Researcher: The target is a GAF domain-containing protein from Amycolatopsis, possibly just one domain of it.

Target sequence: MPEPDELDRAFARLSEHAAKAREAMRRWQQYQISAELAATERRIIPLTASHDQERYPRLDYLDPYFLAATDKPRLLTALLTTALQHTDAEAGNVQLTGANGLRIVTQRGFAPSFLEFFAVVGTTGSACASALTRAQAVTVPDVTLSPLFDDRSREVLFEANVRTVRSIPLPDPATGAVLGVLSVHHHRKDGLAAVDTTLLTVLARAAGRALRWNMLTDNGFRGP

Starting minibinder: DFPYTAEGAKALLKYAKNLIEEAKSLLEKYGDPDVYKVYKDLKSNYNYLKKLYEIYKAEEEAQQ

In silico complex, binder last:
């Protein structure tokens, strides 16, 4: 009985202090993420604000109140919605990195046959696979001319009326590891301007920070 | 208490490291599965926060 009582007391004390440390680490990370997301908003406004004095609406995944209540699917859907709105892309998706490559988690604008073909993407034969392996943005101005796609992938993209593809990795802020890939598609060649690369990269970097925080804190971030 | 500063993060990392050593000592003495879970969680969070802190520290110094 004394040995079980000693372990129980020591574990209770350890557990209490560990919970305090975890909460403090969560708060510090949340503070850093909130500051980075606010700074990201300030960087995005000039990239999109050629439209006038009307303030650019806050992006959902940059809003601290949204982040407090969100989960991974909602976060990634908000990222995709934002990316599509500001690039005028006809379709897009966000994938998460897993053991078998990239898996689509959210999408807009694709037929079921496209989704079945691209449900899980390995390390070759596509723009998003290249973004994963290079940990860099990949731009394909015209899929019909690009060597990045194997013949079957090119066929599926052509049947979906896709000409321009941009795939942007979502980096882990501490390691640079690719947590996922944001892809946007245009039906016309040269559909993405160079400024859109800067915008998507800023959005993707902020999403990587928010996604990693969510993964660590599944945690505590949604809490008070 | 840990202010949201570089100094606060450093103090928090030290605090967490001390808890990791305490958990390791208990694990060596008792081999308890629940202690192991706490040890792994602390170590994972500590390692990640340390990497993140070093990146932010380096960025802060570069901006002066």
């Amino acid at each position: 009985m004394p040995e079980p009582d000693e372990l129980d007391r020591a574990f209770a004390r350890l557990s209490e202090h560990a919970a305090k440390a975890r909460e403090a680490m969560r708060r510090w990370q949340q503070y850093q993420i909130s500051a980075e997301l606010a700074a990201t908003e300030r960087r995005i406004i000039p990239l999109t604000a050629s439209h006038d004095q009307e303030r650019y609406p806050r992006l959902d995944y940059l809003d601290p109140y949204f982040l407090a209540a969100t989960d991974k699917p909602r976060l990634l859907t908000a990222l995709l919605t934002t990316a599509l709105q500001h690039t005028d892309a006809e379709a897009g998706n966000v994938q998460l990195t897993g053991a078998n490559g990239l898996r689509i988690v959210t999408q807009r604008g694709f037929a079921p046959s496209f989704l079945e073909f691209f449900a899980v993407v390995g390390t070759t034969g596509s723009a998003c696979a290249s973004a994963l392996t290079r940990a860099q943005a990949v731009t394909v101005p015209d899929v019909t001319l690009s060597p990045l796609f194997d013949d079957r992938s090119r066929e599926v993209l052509f049947e979906a009326n896709v000409r321009t593809v941009r795939s942007i990795p979502l980096p882990d802020p501490a390691t640079g590891a690719v947590l996922g890939v944001l892809s946007v598609h245009h039906h016309r060649k040269d559909g993405l301007a160079a400024v859109d690369t800067t915008l998507l990269t800023v959005l993707a970097r902020a999403a990587g920070r928010a996604l990693r925080w969510n993964m660590l804190t599944d945690n505590g971030f949604r809490g008070p | 208490d840990f202010p949201y500063t570089a100094e606060g993060a450093k103090a928090l990392l030290k605090y967490a490291k001390n808890l990791i050593e305490e958990a390791k000592s208990l694990l060596e003495k008792y081999g308890d599965p629940d202690v192991y879970k706490v040890y792994k969680d602390l170590k994972s969070n500590y390692n990640y926060l340390k990497k993140l802190y070093e990146i932010y520290k380096a960025e802060e110094e570069a901006q002066q």

Modeller: Every structure here is computed, and every binding outcome is judged from those models rather than measured.

Researcher: In the binder's second helix, Leu49 rests against the target's Met25 and Trp28. What does L49F do?

Modeller: It is predicted to boost binding, so this variant becomes the current lead. Phe49 keeps both partners and also reaches the target's Phe221, probably because the larger ring covers more of this hydrophobic patch. Elsewhere, binder Tyr4 gains a backbone hydrogen bond to target Gln32, while binder Asn45 and Tyr48 lose some packing.

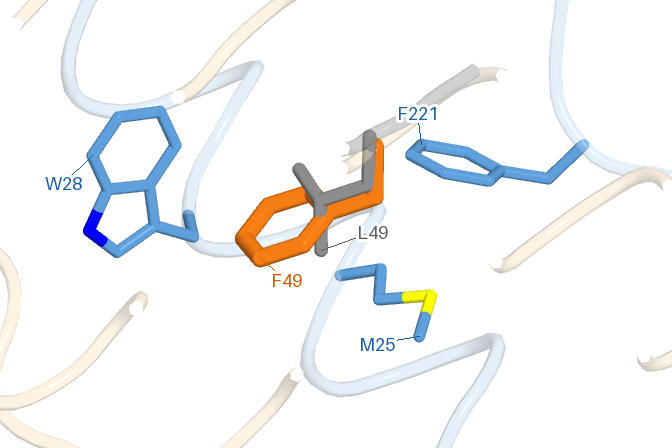
L49F beside target Met25, Trp28 and Phe221, with the old side chain in gray, the new one in orange and target residues in blue. Each close-up shows one of several predicted models, with close polar atoms joined by dashes; the description keeps to bonds found in a majority of the models.

Researcher: In the current lead, Ile55 touches the target's Arg212 and Leu216. How does I55K fare?

Modeller: The edit is predicted to boost binding and is carried forward. Lys55 hydrogen-bonds to the backbone of target Pro173, and a long, polar side chain may suit the edge of that loop. Binder Asp41 and Ser44 leave target Arg222, but Asp41 forms a salt bridge with target Arg22, and binder Tyr48 hydrogen-bonds to target Asp172. These changes could contribute too.

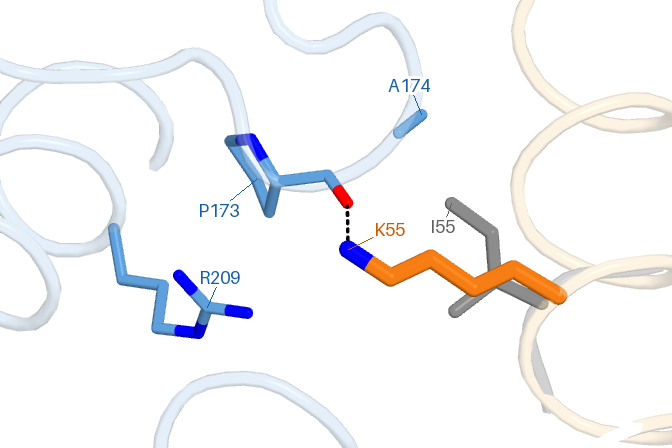
I55K with target Pro173, Ala174 and Arg209.

Researcher: Binder Thr5 makes a backbone hydrogen bond to target Trp28, and binder Ala23 sits against target Leu14. What about T5I+A23M?

Modeller: Together they are predicted to diminish binding sharply. The binder adopts a different pose, with Met23 against target Ala21 and Met25, and Ile5 only grazing target Leu7. Methionine may be too large for the original site, but the two effects cannot be separated.

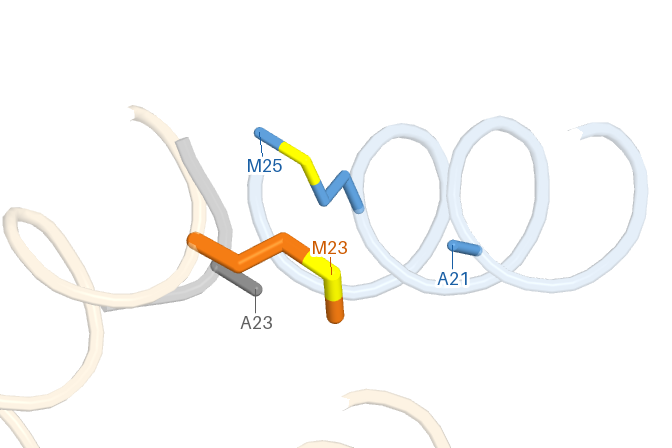
A23M with target Ala21 and Met25.

Researcher: Binder Tyr48 lies against the target's Gln29, Asp172, Ala174, Thr175 and Arg212, hydrogen-bonding to Asp172 and Arg212. What happens with Y48F?

Modeller: Removing the hydroxyl is predicted to diminish binding. Phe48 retains only Ala174 and Thr175, and the binder's Asp41 loses its salt bridge. The hydroxyl likely anchors the ring among these charged residues.

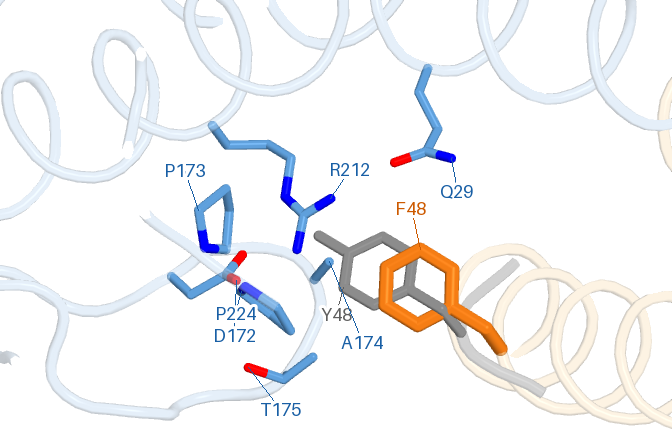
Y48F amid target Gln29, Asp172, Ala174, Thr175 and Arg212.

Researcher: The binder's Lys57 has no lasting contact with the target. Does K57R matter?

Modeller: Predicted binding is essentially unchanged, and the current lead stays. Arg57 finds no regular partner either, although binder Tyr53 picks up target Trp28. Exchanging one positive side chain for another away from the interface probably makes little difference.

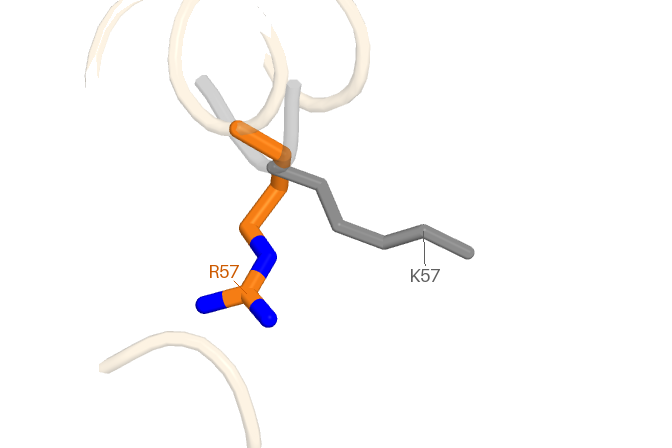
K57R, with no target residue close enough to be drawn.

Researcher: In the binder's first helix, Leu19 meets target Leu14 and His17. What does L19W give?

Modeller: This variant is predicted to diminish binding greatly. Trp19 touches the same two residues, but the pose shifts. Despite some new packing, binder Tyr4, Thr5 and Leu12 lose contacts with target Arg27, Trp28 and Met25, respectively. The bulky ring seems to push the helix out of its seat.

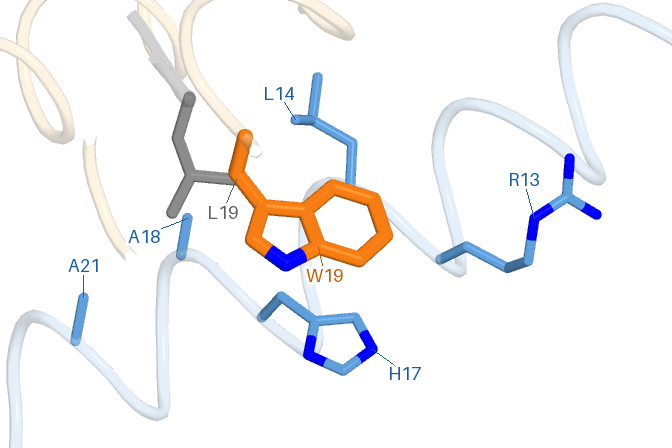
L19W with target Arg13, Leu14, His17, Ala18 and Ala21.

Researcher: Binder Ala9 nestles against target Trp28. And A9Q?

Modeller: It is predicted to leave binding about where it is, and is not kept. Gln9 still touches Trp28, whose backbone hydrogen bond with the binder passes from Thr5 to Pro3. Other nearby contacts come and go, so gains and losses may roughly cancel.

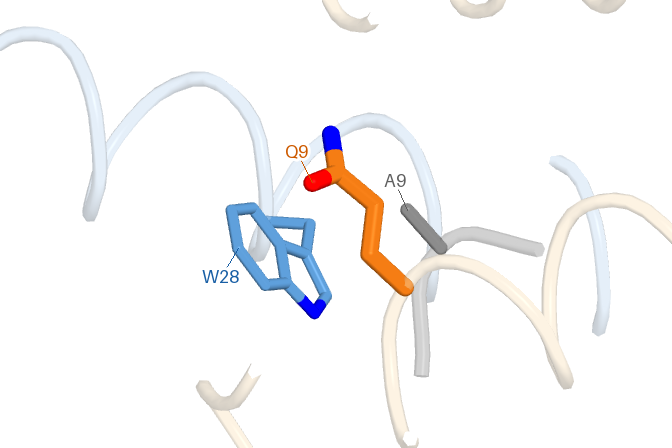
A9Q next to target Trp28.

Researcher: Binder Tyr15 packs against target His17 and Ala21 and hydrogen-bonds to His17, while binder Asp34 touches target Phe11. How does Y15S+D34I come out?

Modeller: The pair is predicted to diminish binding severely. The model cannot place this binder reliably, so there are no new contacts to interpret. Serine gives up a broad aromatic surface, and isoleucine removes a charge near the start of the second helix. Either could be responsible.

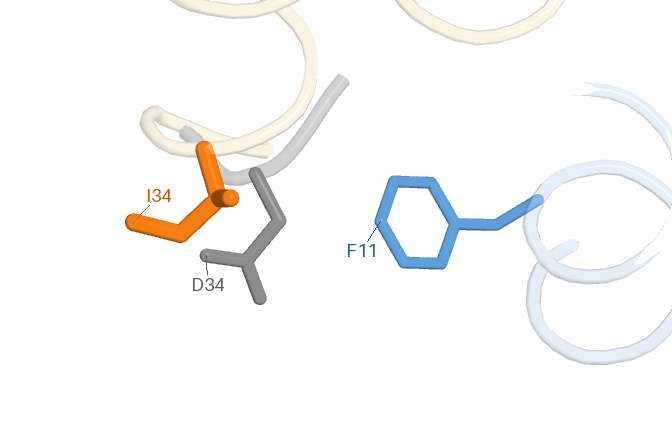
D34I near target Phe11, with the variant laid onto the earlier design's pose.

Researcher: Binder Glu22 just brushes target Ala10, and binder Ala23 rests on target Leu14. What about E22D+A23T?

Modeller: These edits are predicted to diminish binding. Both new residues make only glancing contact with Leu14, and the salt bridge from binder Asp41 to target Arg22 disappears. Aspartate and threonine both favor helices less than the residues they replace, which might matter, though neither is isolated here.

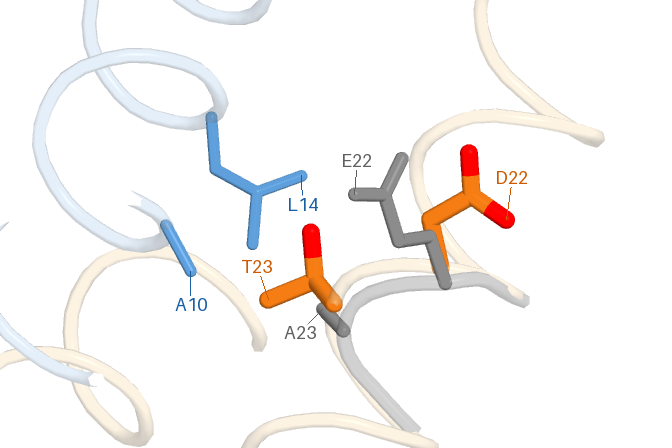
E22D+A23T with target Ala10 and Leu14.

Researcher: Binder Asn45 lies against target Met25, which binder Tyr46 only skims. What follows from N45S+Y46W?

Modeller: That combination is predicted to diminish binding substantially. The pose shifts, leaving Ser45 in faint contact with target Ala21, Arg22 and Met25, and Trp46 without a stable partner. Binder Tyr4, Thr5 and Leu12 lose contacts as well. Shrinking one side chain while enlarging its neighbor may upset how the helices sit over Met25.

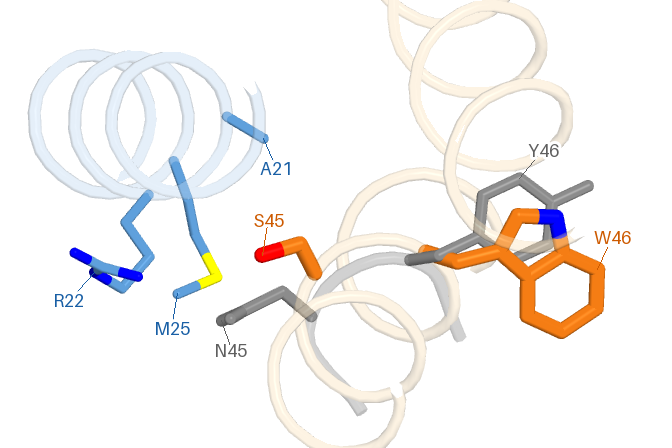
N45S+Y46W with target Ala21, Arg22 and Met25.

Researcher: Binder Pro33 makes no consistent target contact, and binder Val35 packs against target Phe11. What is the result of P33K+V35I?

Modeller: This variant is predicted to boost binding and becomes the current lead. Lys33 also lacks a partner, while Ile35 lightly touches target Leu7, Phe11 and Leu14. Elsewhere, binder Glu22 forms a salt bridge with target Arg13, and binder Tyr53 meets target Trp28. The edited residues' own contacts hardly explain the gain. The helices may settle more favorably, but neither edit can be credited alone.

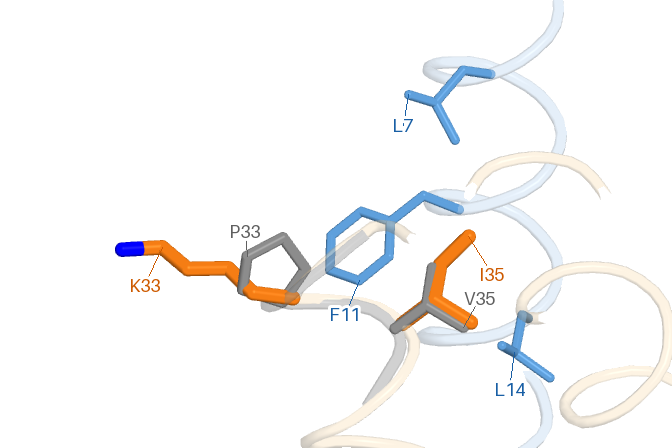
P33K+V35I with target Leu7, Phe11 and Leu14.

Researcher: Binder Tyr48 still hydrogen-bonds to target Asp172 and Arg212, and touches target Gln29, Ala174 and Thr175. What does Y48L do?

Modeller: Leucine is predicted to diminish binding strongly. It makes neither hydrogen bond and scarcely reaches Ala174, Thr175 and Arg212. Binder Lys55 regains its bond to target Pro173, apparently without compensating. Taken with Y48F, this suggests that both the hydroxyl and the ring's reach matter.

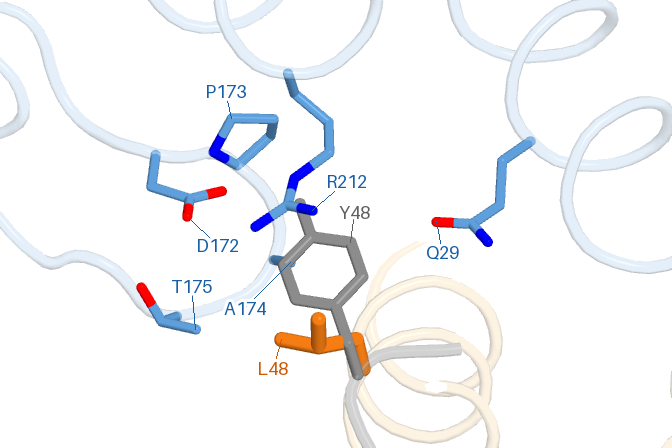
Y48L amid target Gln29, Asp172, Ala174, Thr175 and Arg212.

Researcher: Binder Ala16 sits against target Met25. How about A16L?

Modeller: The edit is predicted to diminish binding by a wide margin. Leu16 only grazes target Ala21, the pose shifts, and binder Tyr4 and Thr5 lose their backbone hydrogen bonds. Alanine's small size probably lets the first helix lie close to the target, where leucine acts as a wedge.

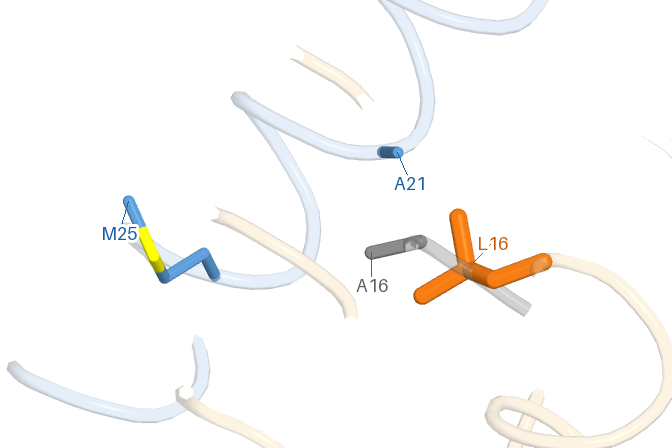
A16L with target Ala21 and Met25.

Researcher: In the binder's N-terminal loop, Tyr4 covers target Arg27, Trp28 and Tyr31 and makes a backbone hydrogen bond to target Gln32. What happens with Y4F?

Modeller: It is predicted to diminish binding steeply. Phe4 keeps all three packing partners, but the Gln32 bond is gone. Because that bond involves backbone, its loss is hard to tie directly to the missing hydroxyl, and the contacts give no clear reason for so large an effect.

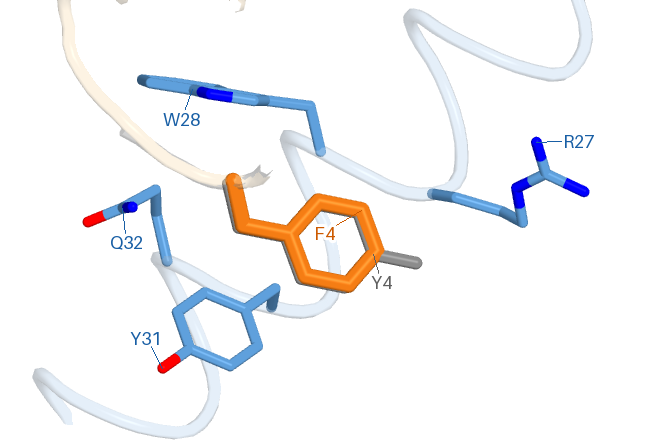
Y4F with target Arg27, Trp28, Tyr31 and Gln32.

Researcher: And Y4M, replacing that same tyrosine, with its three packing partners and its bond to Gln32?

Modeller: Predicted binding holds roughly steady, so the current lead remains. Met4 touches the same three target residues as Phe4, and it too lacks the hydroxyl and the Gln32 bond. Neither loss alone can therefore account for Y4F. Methionine's flexibility might help it fit, but the contacts do not explain the difference.

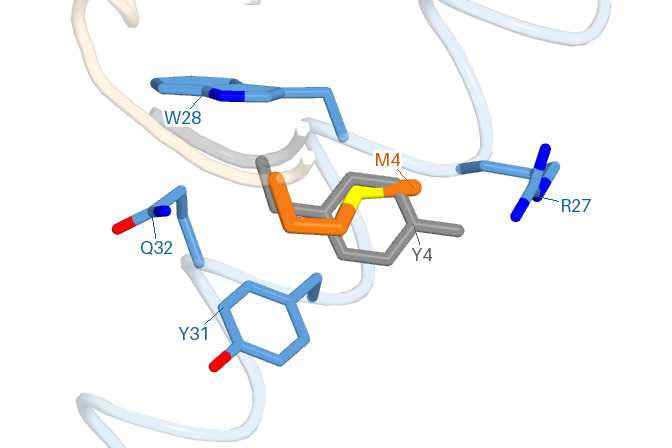
Y4M with target Arg27, Trp28, Tyr31 and Gln32.

Researcher: Next door, binder Thr5 has its backbone hydrogen bond to target Trp28. What does T5V do?

Modeller: Valine is predicted to diminish binding. Val5 only brushes Trp28, binder Tyr4 loses target Arg27 and Trp28, and binder Tyr15 loses its bond to target His17. Valine resembles threonine in shape, so the hydroxyl may help hold the loop in position. That would also fit the variant containing T5I.

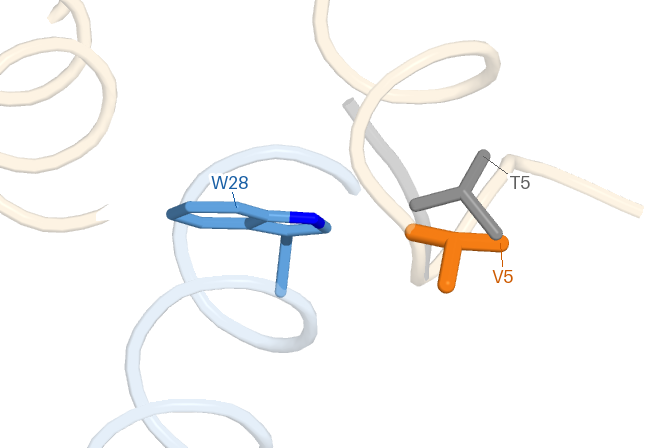
T5V next to target Trp28.

Researcher: Which design is best overall?

Modeller: The one carrying P33K+V35I+L49F+I55K. It is predicted to boost binding greatly over the starting design, and its interface is modelled with confidence.

Final sequence: DFPYTAEGAKALLKYAKNLIEEAKSLLEKYGDKDIYKVYKDLKSNYNYFKKLYEKYKAEEEAQQ

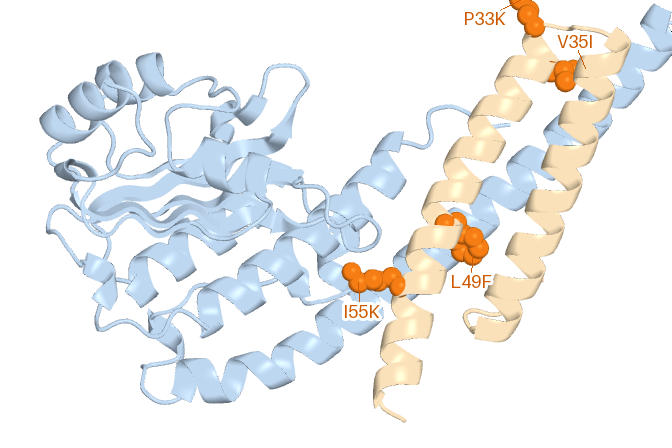
The final complex, with the target in pale blue, the binder in pale orange and side chains that differ from the start as orange spheres.

Researcher: So what does this target want from a binder?

Modeller: The predictions favor two helices lying along the target's N-terminal helix, covering Leu7, Phe11, Leu14, Met25 and Trp28. On the binder, they favor phenylalanine at position 49 against Met25 and Trp28, and tyrosine at 48 to hydrogen-bond with target Asp172 and Arg212. Lysine is preferred to isoleucine at 55, although its bond to the target loop does not persist in the final model. Lys33 and Ile35 are supported only as a pair.

The binder's first helix appears to need a close fit, with alanine at 16 and leucine at 19. Its N-terminal loop does well with threonine at 5 and tyrosine or methionine at 4. Tyr15, Ala23 and Asn45 are reasonable to keep, though they change only alongside other edits. Binder Glu22, Lys29 and Asp41 add salt bridges to target Arg13, Glu6 and Arg22, while positions 9 and 57 tolerate glutamine and arginine, respectively.

The predictions argue against extra bulk at 16 or 19, phenylalanine at 4, valine at 5, and purely hydrophobic replacements for Tyr48.